Antibody Fv substitutions against a STAS/SEC14 domain-containing protein from Undibacterium

Target sequence: MKTVKNSTVQHAQGAFKQHGRVDMALRGKTISVQACGPFNLELMNALVALEGEFLSSHVGQGPFTEIVEFSGSVLASPEVMVGHAELLKMLKGAGLAHKATAYVIPAHLEGLAFMRPVAIKNYSALDWPFAIFDNLDEANLWIRDFA

Starting Fv, with each chain numbered sequentially: VH: QVQLQESGPGLVKPSETLSLTCTVSGGSISSRRYWWGWIRQPPGKGLEWIGSINHNGRTDYNPSLKSRVTISVDTSKNQFSLKMNSMTAADTAVYYCARTDRPARIDGTAKLFNNLDYWGQGTLVTVSS VL: QSALTQPPSVSGAPGQRVAISCTGSSAKLFKSNKAHWYQQLPRTAPKLLIYGSDKRPSGVPDRFSGSQSGTSASLVITGLQPEDEADYFCQSYISSLYLQVFGTGTKVTVL

Folding the sequences together gives this model.
């Protein structure tokens, strides 16, 4: 199994202004993402750069499945959620959409009530298989059905 | 209405291979939603899961039986099958096929139940000389 | 040894209430995983009775109910009827291990 360590920290200048953190690693055909909120626009810009590096490093190696584990908070401004939707559209249009994406969001995390319906809408608009779980074991099980 | 039916020999000699087929009607085995399983029950005893398969041929097996079990799927015939090698008297049981309902969508946050919602009627397999 | 333990038998008179426990060998089994229950009438296949801890499929009478906590699950039959005499099995799925597990089974005797 191959592990690739990438982080939004590597793509940010003056992390003082960046709120939140996203780390990515490739585990076989599954992208493991750790997303620690809350999330601001500066983080969104770093995420776009991180995705660019990931795409360059893995040309022709997809399609992948994806699991995103959230911690801290899932608060994100509406502008961040729009930016994320635009990133998803870009990936889909480039033939780089994942076979499925699972979010793991502990039930107590602040912002879940807003994040859940917006995320479901953004992925469904692209016919991108998507589900939210409150534990990693079920997310892994669901993602395995797409591998 | 989905129905499952086991078929195969009712008598197997010791050390030989059991081969059973489950035919699915009233629904499609090609759905990503479901896994298809084999369960056995020795007379007067409890239920033992043998293994399960999905439409793509991915399998999960009971670790205690894994070394001698093979489950396969033929989506063109809407069937899945069990082979179990090296049969002994201890393997005498009623063998059931069943459907596992994997993801039930719930509003917002998903839960995967993995309950067995439809069962075949079962077939007795006796291991005897 | 089974990961899910049930009492071997329970009994009750018609109209009474009986409860069947299903206890996990791990204290956290039912924290992450839901219990399901099956009724097996004599010489028949098991039939799904309760799923997702407390949900009844269409056609299952409301005298059957289920619940669970982090250490155990329970099936309750109220208003016990002679036709409820059967074997009852709990079942769950251990997502981290990709394993279907059945309980040891409980014979319900009416009268």
């Amino acid at each position: 199994m191959k592990t690739v360590k990438n982080s939004t920290v590597q793509h940010a200048q003056g992390a003082f202004k960046q709120h939140g953190r996203v780390d990515m690693a490739l585990r076989g055909k599954t992208i493991s993402v750790q997303a620690c909120g809350p999330f601001n626009l500066e983080l969104m810009n770093a995420l776009v750069a991180l995705e660019g590096e990931f795409l360059s490093s893995h040309v022709g190696q997809g399609p992948f499945t994806e699991i995103v584990e959230f911690s801290g908070s899932v608060l994100a401004s509406p502008e961040v959620m729009v930016g994320h939707a635009e990133l998803l559209k870009m990936l889909k249009g480039a033939g780089l959409a994942h076979k499925a994406t699972a979010y793991v969001i502990p039930a107590h995390l602040e912002g879940l009530a807003f994040m859940r319906p917006v995320a479901i809408k953004n992925y469904s608009a692209l016919d991108w298989p998507f589900a939210i779980f409150d534990n990693l074991d079920e997310a892994n099980l669901w993602i395995r059905d797409f591998a | 209405q989905v129905q499952l039916q086991e078929s195969g020999p009712g008598l197997v000699k010791p050390s030989e291979t059991l081969s059973l087929t489950c035919t699915v009607s009233g629904g499609s085995i090609s759905s990503r939603r479901y896994w298809w399983g084999w369960i056995r029950q020795p007379p007067g005893k409890g239920l033992e899961w043998i293994g399960s398969i999905n439409h793509n041929g991915r399998t999960d097996y009971n670790p205690s039986l894994k070394s001698r079990v093979t489950i396969s799927v033929d989506t063109s015939k809407n069937q899945f099958s069990l082979k179990m090698n090296s049969m002994t008297a201890a393997d005498t049981a009623v063998y059931y096929c069943a459907r596992t309902d994997r993801p039930a969508r719930i509003d917002g946050t998903a839960k995967l139940f993995n309950n067995l919602d439809y069962w075949g009627q079962g077939t007795l397999v006796t291991v005897s000389s | 040894q089974s990961a899910l333990t049930q009492p071997p038998s329970v009994s009750g008179a018609p109209g009474q209430r009986v409860a069947i426990s299903c206890t996990g060998s791990s204290a956290k089994l039912f924290k992450s995983n839901k219990a399901h229950w099956y009724q097996q009438l004599p010489r028949t296949a098991p039939k799904l009775l309760i799923y997702g801890s407390d949900k009844r499929p269409s056609g299952v009478p409301d005298r059957f109910s289920g619940s669970q906590s982090g250490t155990s699950a329970s099936l309750v039959i109220t208003g016990l009827q002679p036709e409820d005499e059967a074997d009852y099995f709990c079942q769950s799925y251990i997502s981290s291990l990709y394993l279907q597990v059945f309980g040891t089974g409980t014979k319900v005797t009416v009268l």

All structures and effects described here are model predictions, and none was tested in the lab.

Step 1. Light Ser95Arg made a far poorer predicted binder and was discarded. The small CDR-L3 serine had rested against target Asp137. With arginine, the complex could not be modelled reliably. The acidic neighbour might seem to invite a positive charge, but the long side chain may not have fitted.

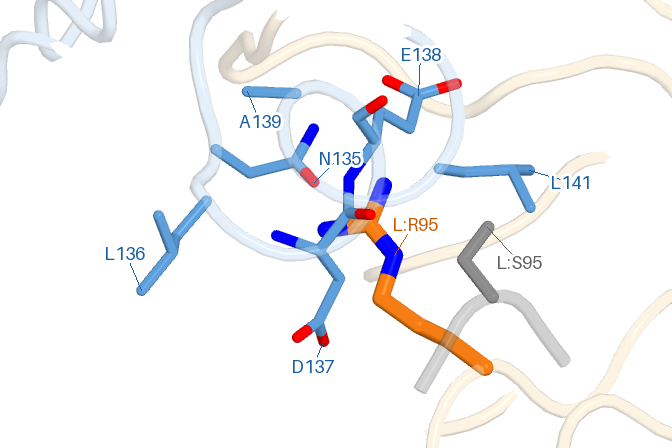
Light Ser95Arg overlaid on the earlier pose near target Asp137, Glu138 and Leu141, with the old side chain gray, the new one orange and target residues blue. Each close-up shows one of several predicted models, with close polar atoms joined by dashes; the text counts only contacts that most of the models share.

Step 2. Heavy Pro103Tyr improved predicted binding and gave the new working design. The CDR-H3 proline had only grazed target Trp142. Tyrosine lay against Phe133 and Trp142 and hydrogen-bonded to the Trp142 backbone, suggesting that this aromatic patch suited a large ring with a polar tip. The backbone of heavy Asp107 also gained a bond to target Arg116, while heavy Trp35 lost its bond to Asp145.

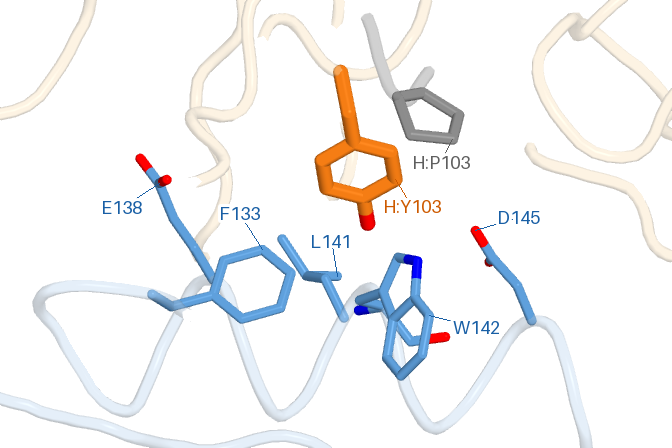
Heavy Pro103Tyr with target Phe133, Trp142 and Asp145.

Step 3. Heavy Gly108Tyr with heavy Leu112Gly was predicted to be severely damaging, and neither was kept. Gly108 had lightly brushed target Arg116, Ile120 and Ile132. Leu112 had touched Glu138 and bonded to it through its own backbone. No dependable pose emerged, so crowding at 108 and a missing hydrophobic side chain at 112 both remained possible causes.

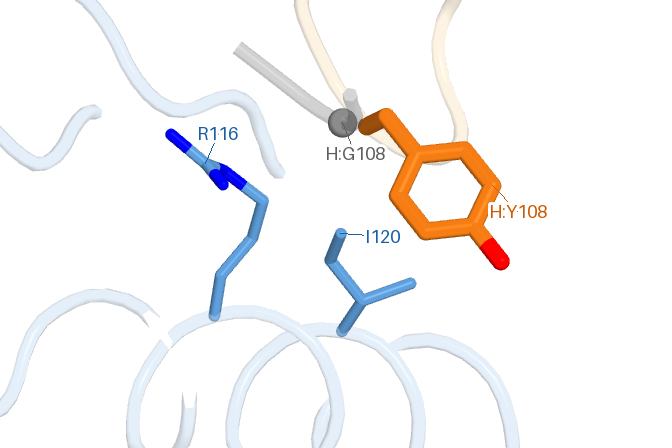
Heavy Gly108Tyr with target Arg116 and Ile120.

Step 4. Heavy Leu112Ile was predicted to be beneficial and joined the working design. Isoleucine preserved both interactions with target Glu138 and also reached Leu141, so its branching probably suited this helical surface better. Light Ser95 gained contact with Glu138 too. The improvement came although heavy Arg102 lost its salt bridge to target Asp145.

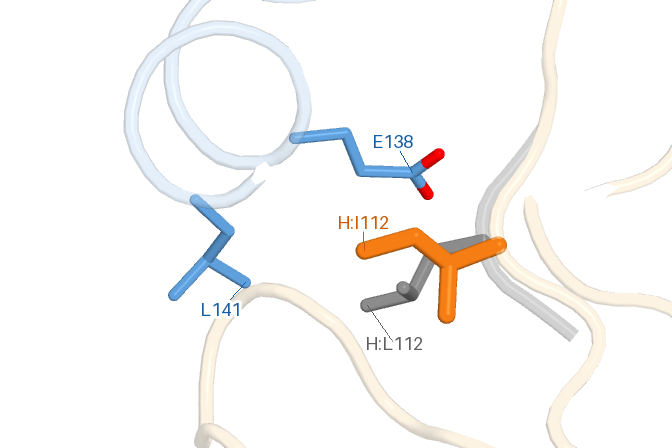
Heavy Leu112Ile with target Glu138 and Leu141.

Step 5. Heavy Arg102His with heavy Arg105Lys was expected to reduce affinity sharply, and the pair was dropped. Histidine removed a positive charge from beside target Arg144 but hardly reached Leu141 or Asp145. Lysine lost the bond that Arg105 had made to the target's Phe130 backbone. Heavy Tyr103 also lost its Phe133 contact and a hydrogen bond it had by then formed with Asp145. Neither substitution could be blamed individually.

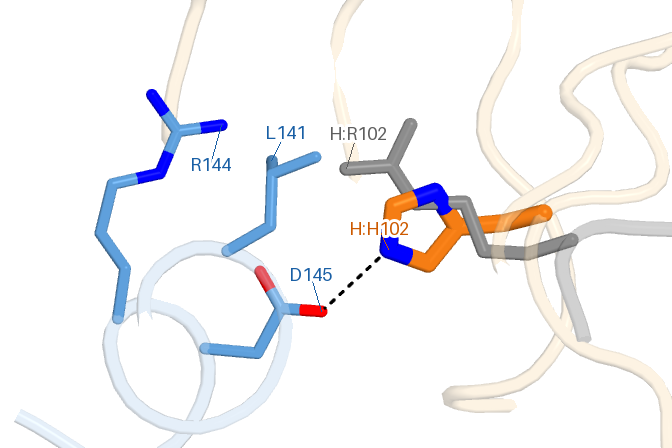
Heavy Arg102His with target Leu141, Arg144 and Asp145.

Step 6. Heavy Asp107Asn reduced predicted binding, so aspartate stayed. Both residues bonded to target Arg116 through their backbone, which left the result largely unexplained. The negative charge may have helped near that arginine, although no salt bridge was seen. Elsewhere, heavy Tyr103 parted from target Phe133, and light Ser95 from Glu138.

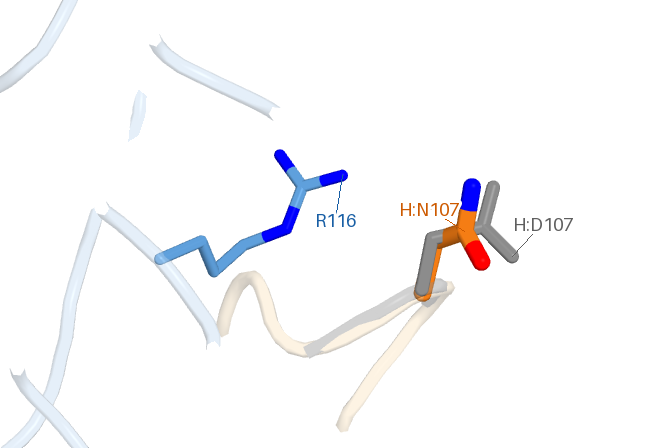
Heavy Asp107Asn with target Arg116.

Step 7. Heavy Arg105Ile with light Ser95Pro gave a poorer predicted binder and was not retained. Isoleucine lost the bond to the target's Phe130 backbone. Proline touched Asp137, Glu138 and Leu141 but could not replace serine's hydrogen bond to Glu138. Heavy Arg102 regained its salt bridge to target Asp145 while heavy Tyr103 lost its bond there. The lost hydrogen bonds may have outweighed the added contacts.

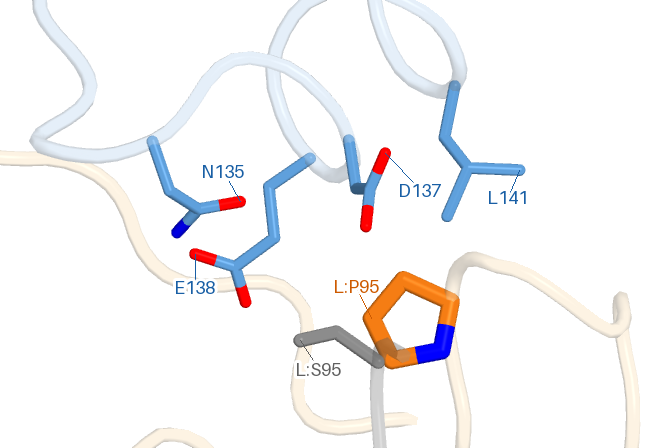
Light Ser95Pro with target Asp137, Glu138 and Leu141.

Step 8. Heavy Arg102Tyr was predicted to be strongly deleterious and was rejected. Tyrosine removed the like-charge pairing with target Arg144, leaned on Leu141 and bonded to its backbone. However, the pose shifted, heavy Tyr103 lost its bond to Asp145, and heavy Lys111 and light Ser95 lost close contact with Glu138. A ring here apparently gained local contacts at the expense of the wider fit.

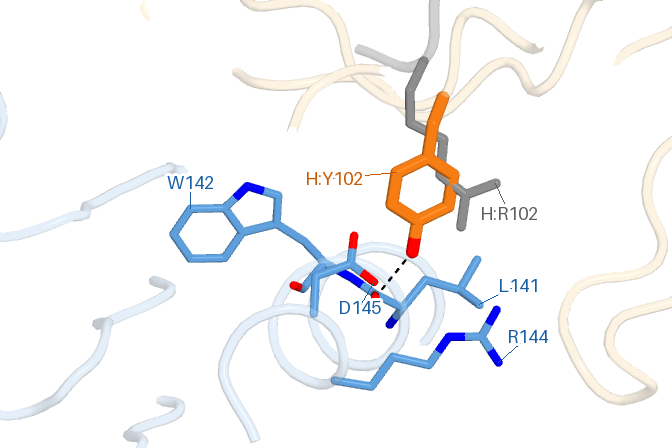
Heavy Arg102Tyr with target Leu141, Arg144 and Asp145.

Step 9. With heavy Trp35Arg and heavy Asp107Trp, predicted binding was reduced, and the working design stood. In CDR-H1, Trp35 had only skimmed target Arg144 and Asp145, whereas arginine formed a salt bridge to Asp145, as did heavy Arg102. Trp107 kept the backbone bond to Arg116. Heavy Tyr103 again lost Phe133 and Asp145. The arginines may have displaced it, or losing the charge at 107 may have mattered, as suspected in step 6.

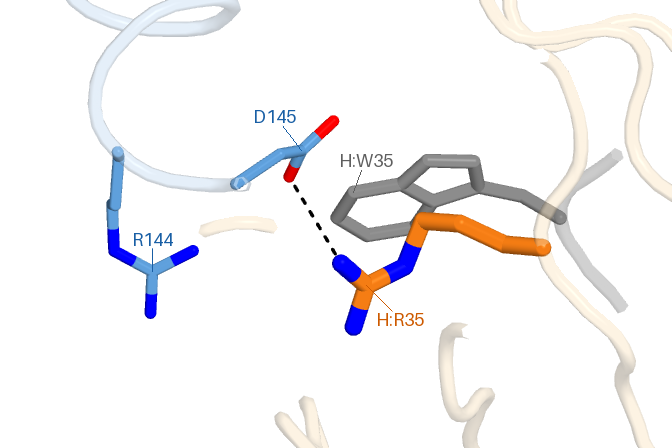
Heavy Trp35Arg with target Arg144 and Asp145.

Step 10. Heavy Arg58Asn with heavy Ala110Lys was expected to enhance affinity, and both entered the working design. In CDR-H2, asparagine gave up arginine's bonds to the backbone of target Arg144 and Ala147 but stayed against Arg144, and the heavy Thr59 backbone gained a bond to that residue. Lys110 kept alanine's backbone pairing with target Ile132 and its Phe133 contact, and extended along the strand to Ala131. Heavy Arg105 lost its Phe130 bond. Less positive charge near Arg144, better coverage of the strand, or both could explain the gain.

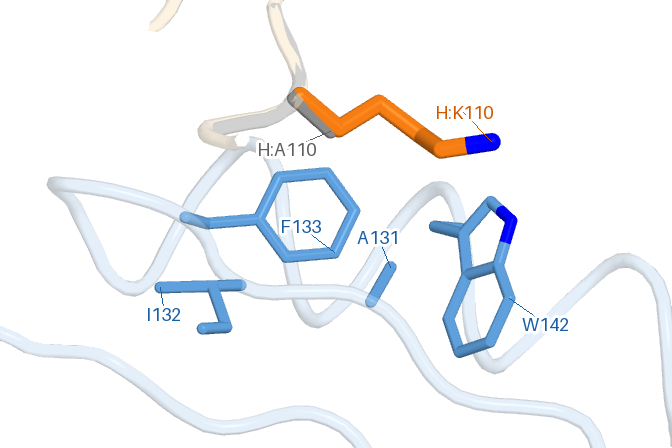
Heavy Ala110Lys with target Ala131, Ile132 and Phe133.

Step 11. Heavy Thr109Ser with heavy Ile112Phe produced a much poorer predicted binder, and both were set aside. Serine kept the hydrogen bond to target Arg116 but touched Ile132 instead of Phe133. Phenylalanine added Phe133 and Trp142 to the contacts isoleucine had made. Meanwhile, heavy Thr59 lost its bond to Arg144, light Tyr98 its bond to Asp137, and light Ser95 its Glu138 contact. The larger ring may have pushed these neighbours away, though the serine could also have contributed.

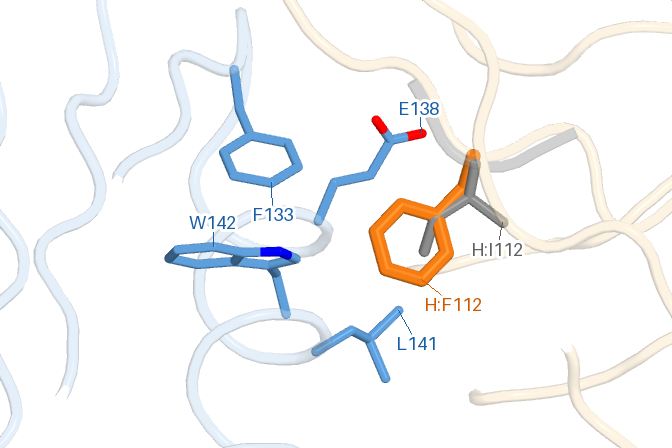
Heavy Ile112Phe with target Phe133, Glu138, Leu141 and Trp142.

Step 12. Heavy Tyr103Val was predicted to be highly damaging, so tyrosine remained. It had covered target Trp142 and hydrogen-bonded to Asp145. Valine scarcely reached Trp142 and had no hydroxyl to offer, and the heavy Thr59 and light-chain interactions lost in step 11 disappeared again. Together with the earlier proline, this suggested that a short nonpolar side chain was inadequate here.

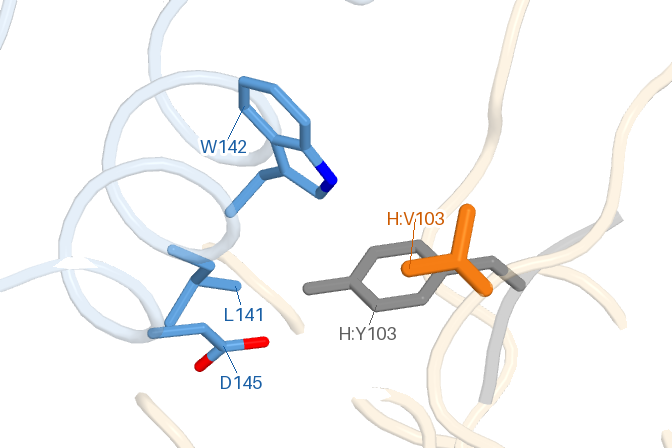
Heavy Tyr103Val with target Leu141, Trp142 and Asp145.

Step 13. Heavy Arg105Glu left predicted binding essentially unchanged and was not adopted. By now Arg105 made only glancing contact with target Ile120, and glutamate made no lasting contact at all. The charge reversal was probably tolerated because this position had become peripheral.

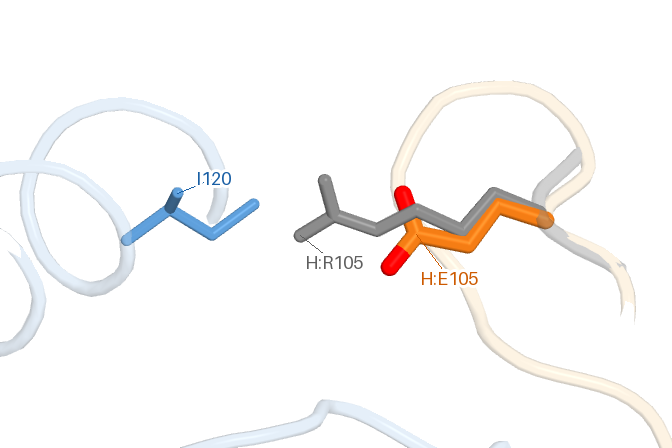
Heavy Arg105Glu with target Ile120.

Step 14. Heavy Ile112Leu with light Tyr98Phe greatly reduced predicted binding, and neither was carried forward. Leucine held on to target Glu138 but lost Leu141, reversing the gain of step 4. Phenylalanine still touched Leu141 but, lacking the hydroxyl, lost both the hydrogen bond and the contact with Asp137. Heavy Tyr103 also lost its bond to Asp145. Both substitutions plausibly contributed, though their shares could not be separated.

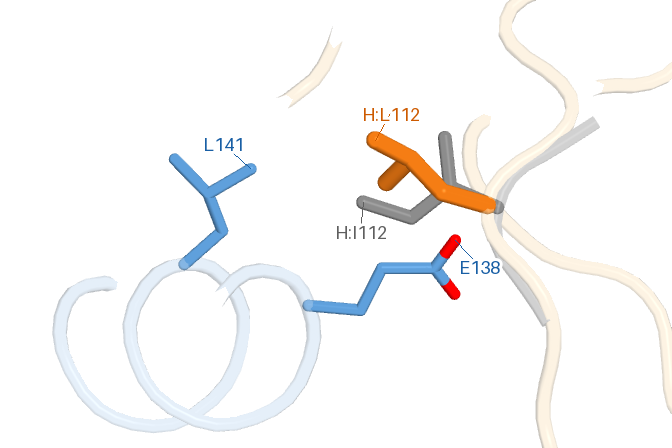
Heavy Ile112Leu with target Glu138 and Leu141.

The best design overall came from step 10 and carried heavy Arg58Asn, Pro103Tyr, Ala110Lys and Leu112Ile, with the light chain unchanged. It was a far better predicted binder than the starting Fv, and its interface was modelled with confidence.

Final sequence: VH: QVQLQESGPGLVKPSETLSLTCTVSGGSISSRRYWWGWIRQPPGKGLEWIGSINHNGNTDYNPSLKSRVTISVDTSKNQFSLKMNSMTAADTAVYYCARTDRYARIDGTKKIFNNLDYWGQGTLVTVSS VL: QSALTQPPSVSGAPGQRVAISCTGSSAKLFKSNKAHWYQQLPRTAPKLLIYGSDKRPSGVPDRFSGSQSGTSASLVITGLQPEDEADYFCQSYISSLYLQVFGTGTKVTVL

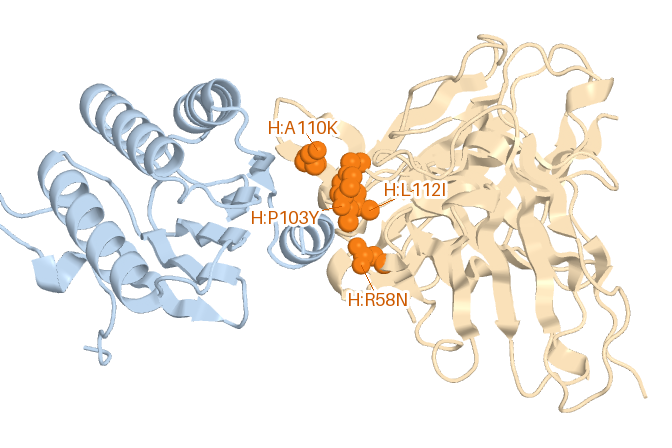
The whole final complex, with the target pale blue, the binder pale orange and side chains that differ from the start as orange spheres.

The predictions favored an interface carried mainly by CDR-H3, spanning the target's Ala131 to Phe133 strand and the helix bearing Asp137 to Asp145. The clearest preferences were tyrosine at heavy 103, to cover Trp142 and bond to Asp145, and isoleucine at heavy 112, to meet Glu138 and Leu141. Aspartate at heavy 107 near Arg116 and arginine at heavy 102 were also worth keeping, the latter despite its proximity to Arg144.

Around this core, the favored design paired the heavy Lys110 backbone with target Ile132, bonded heavy Thr109 to Arg116, and used salt bridges from heavy Lys111 to Asp134 and Glu138 and from heavy Asp60 to Arg144. Heavy Asn58 and Lys110 were supported only as a pair. The light chain supplied a small serine at 95 beside Glu138 and the Tyr98 hydroxyl for Asp137.

The predictions argued against arginine at light 95, a ring at heavy 102 and a short side chain at heavy 103. Glycine or phenylalanine at heavy 112 also fared badly, though only in combinations. Extra contacts or salt bridges were not favored when they came at the cost of the existing hydrogen bonds to Asp137 and Asp145.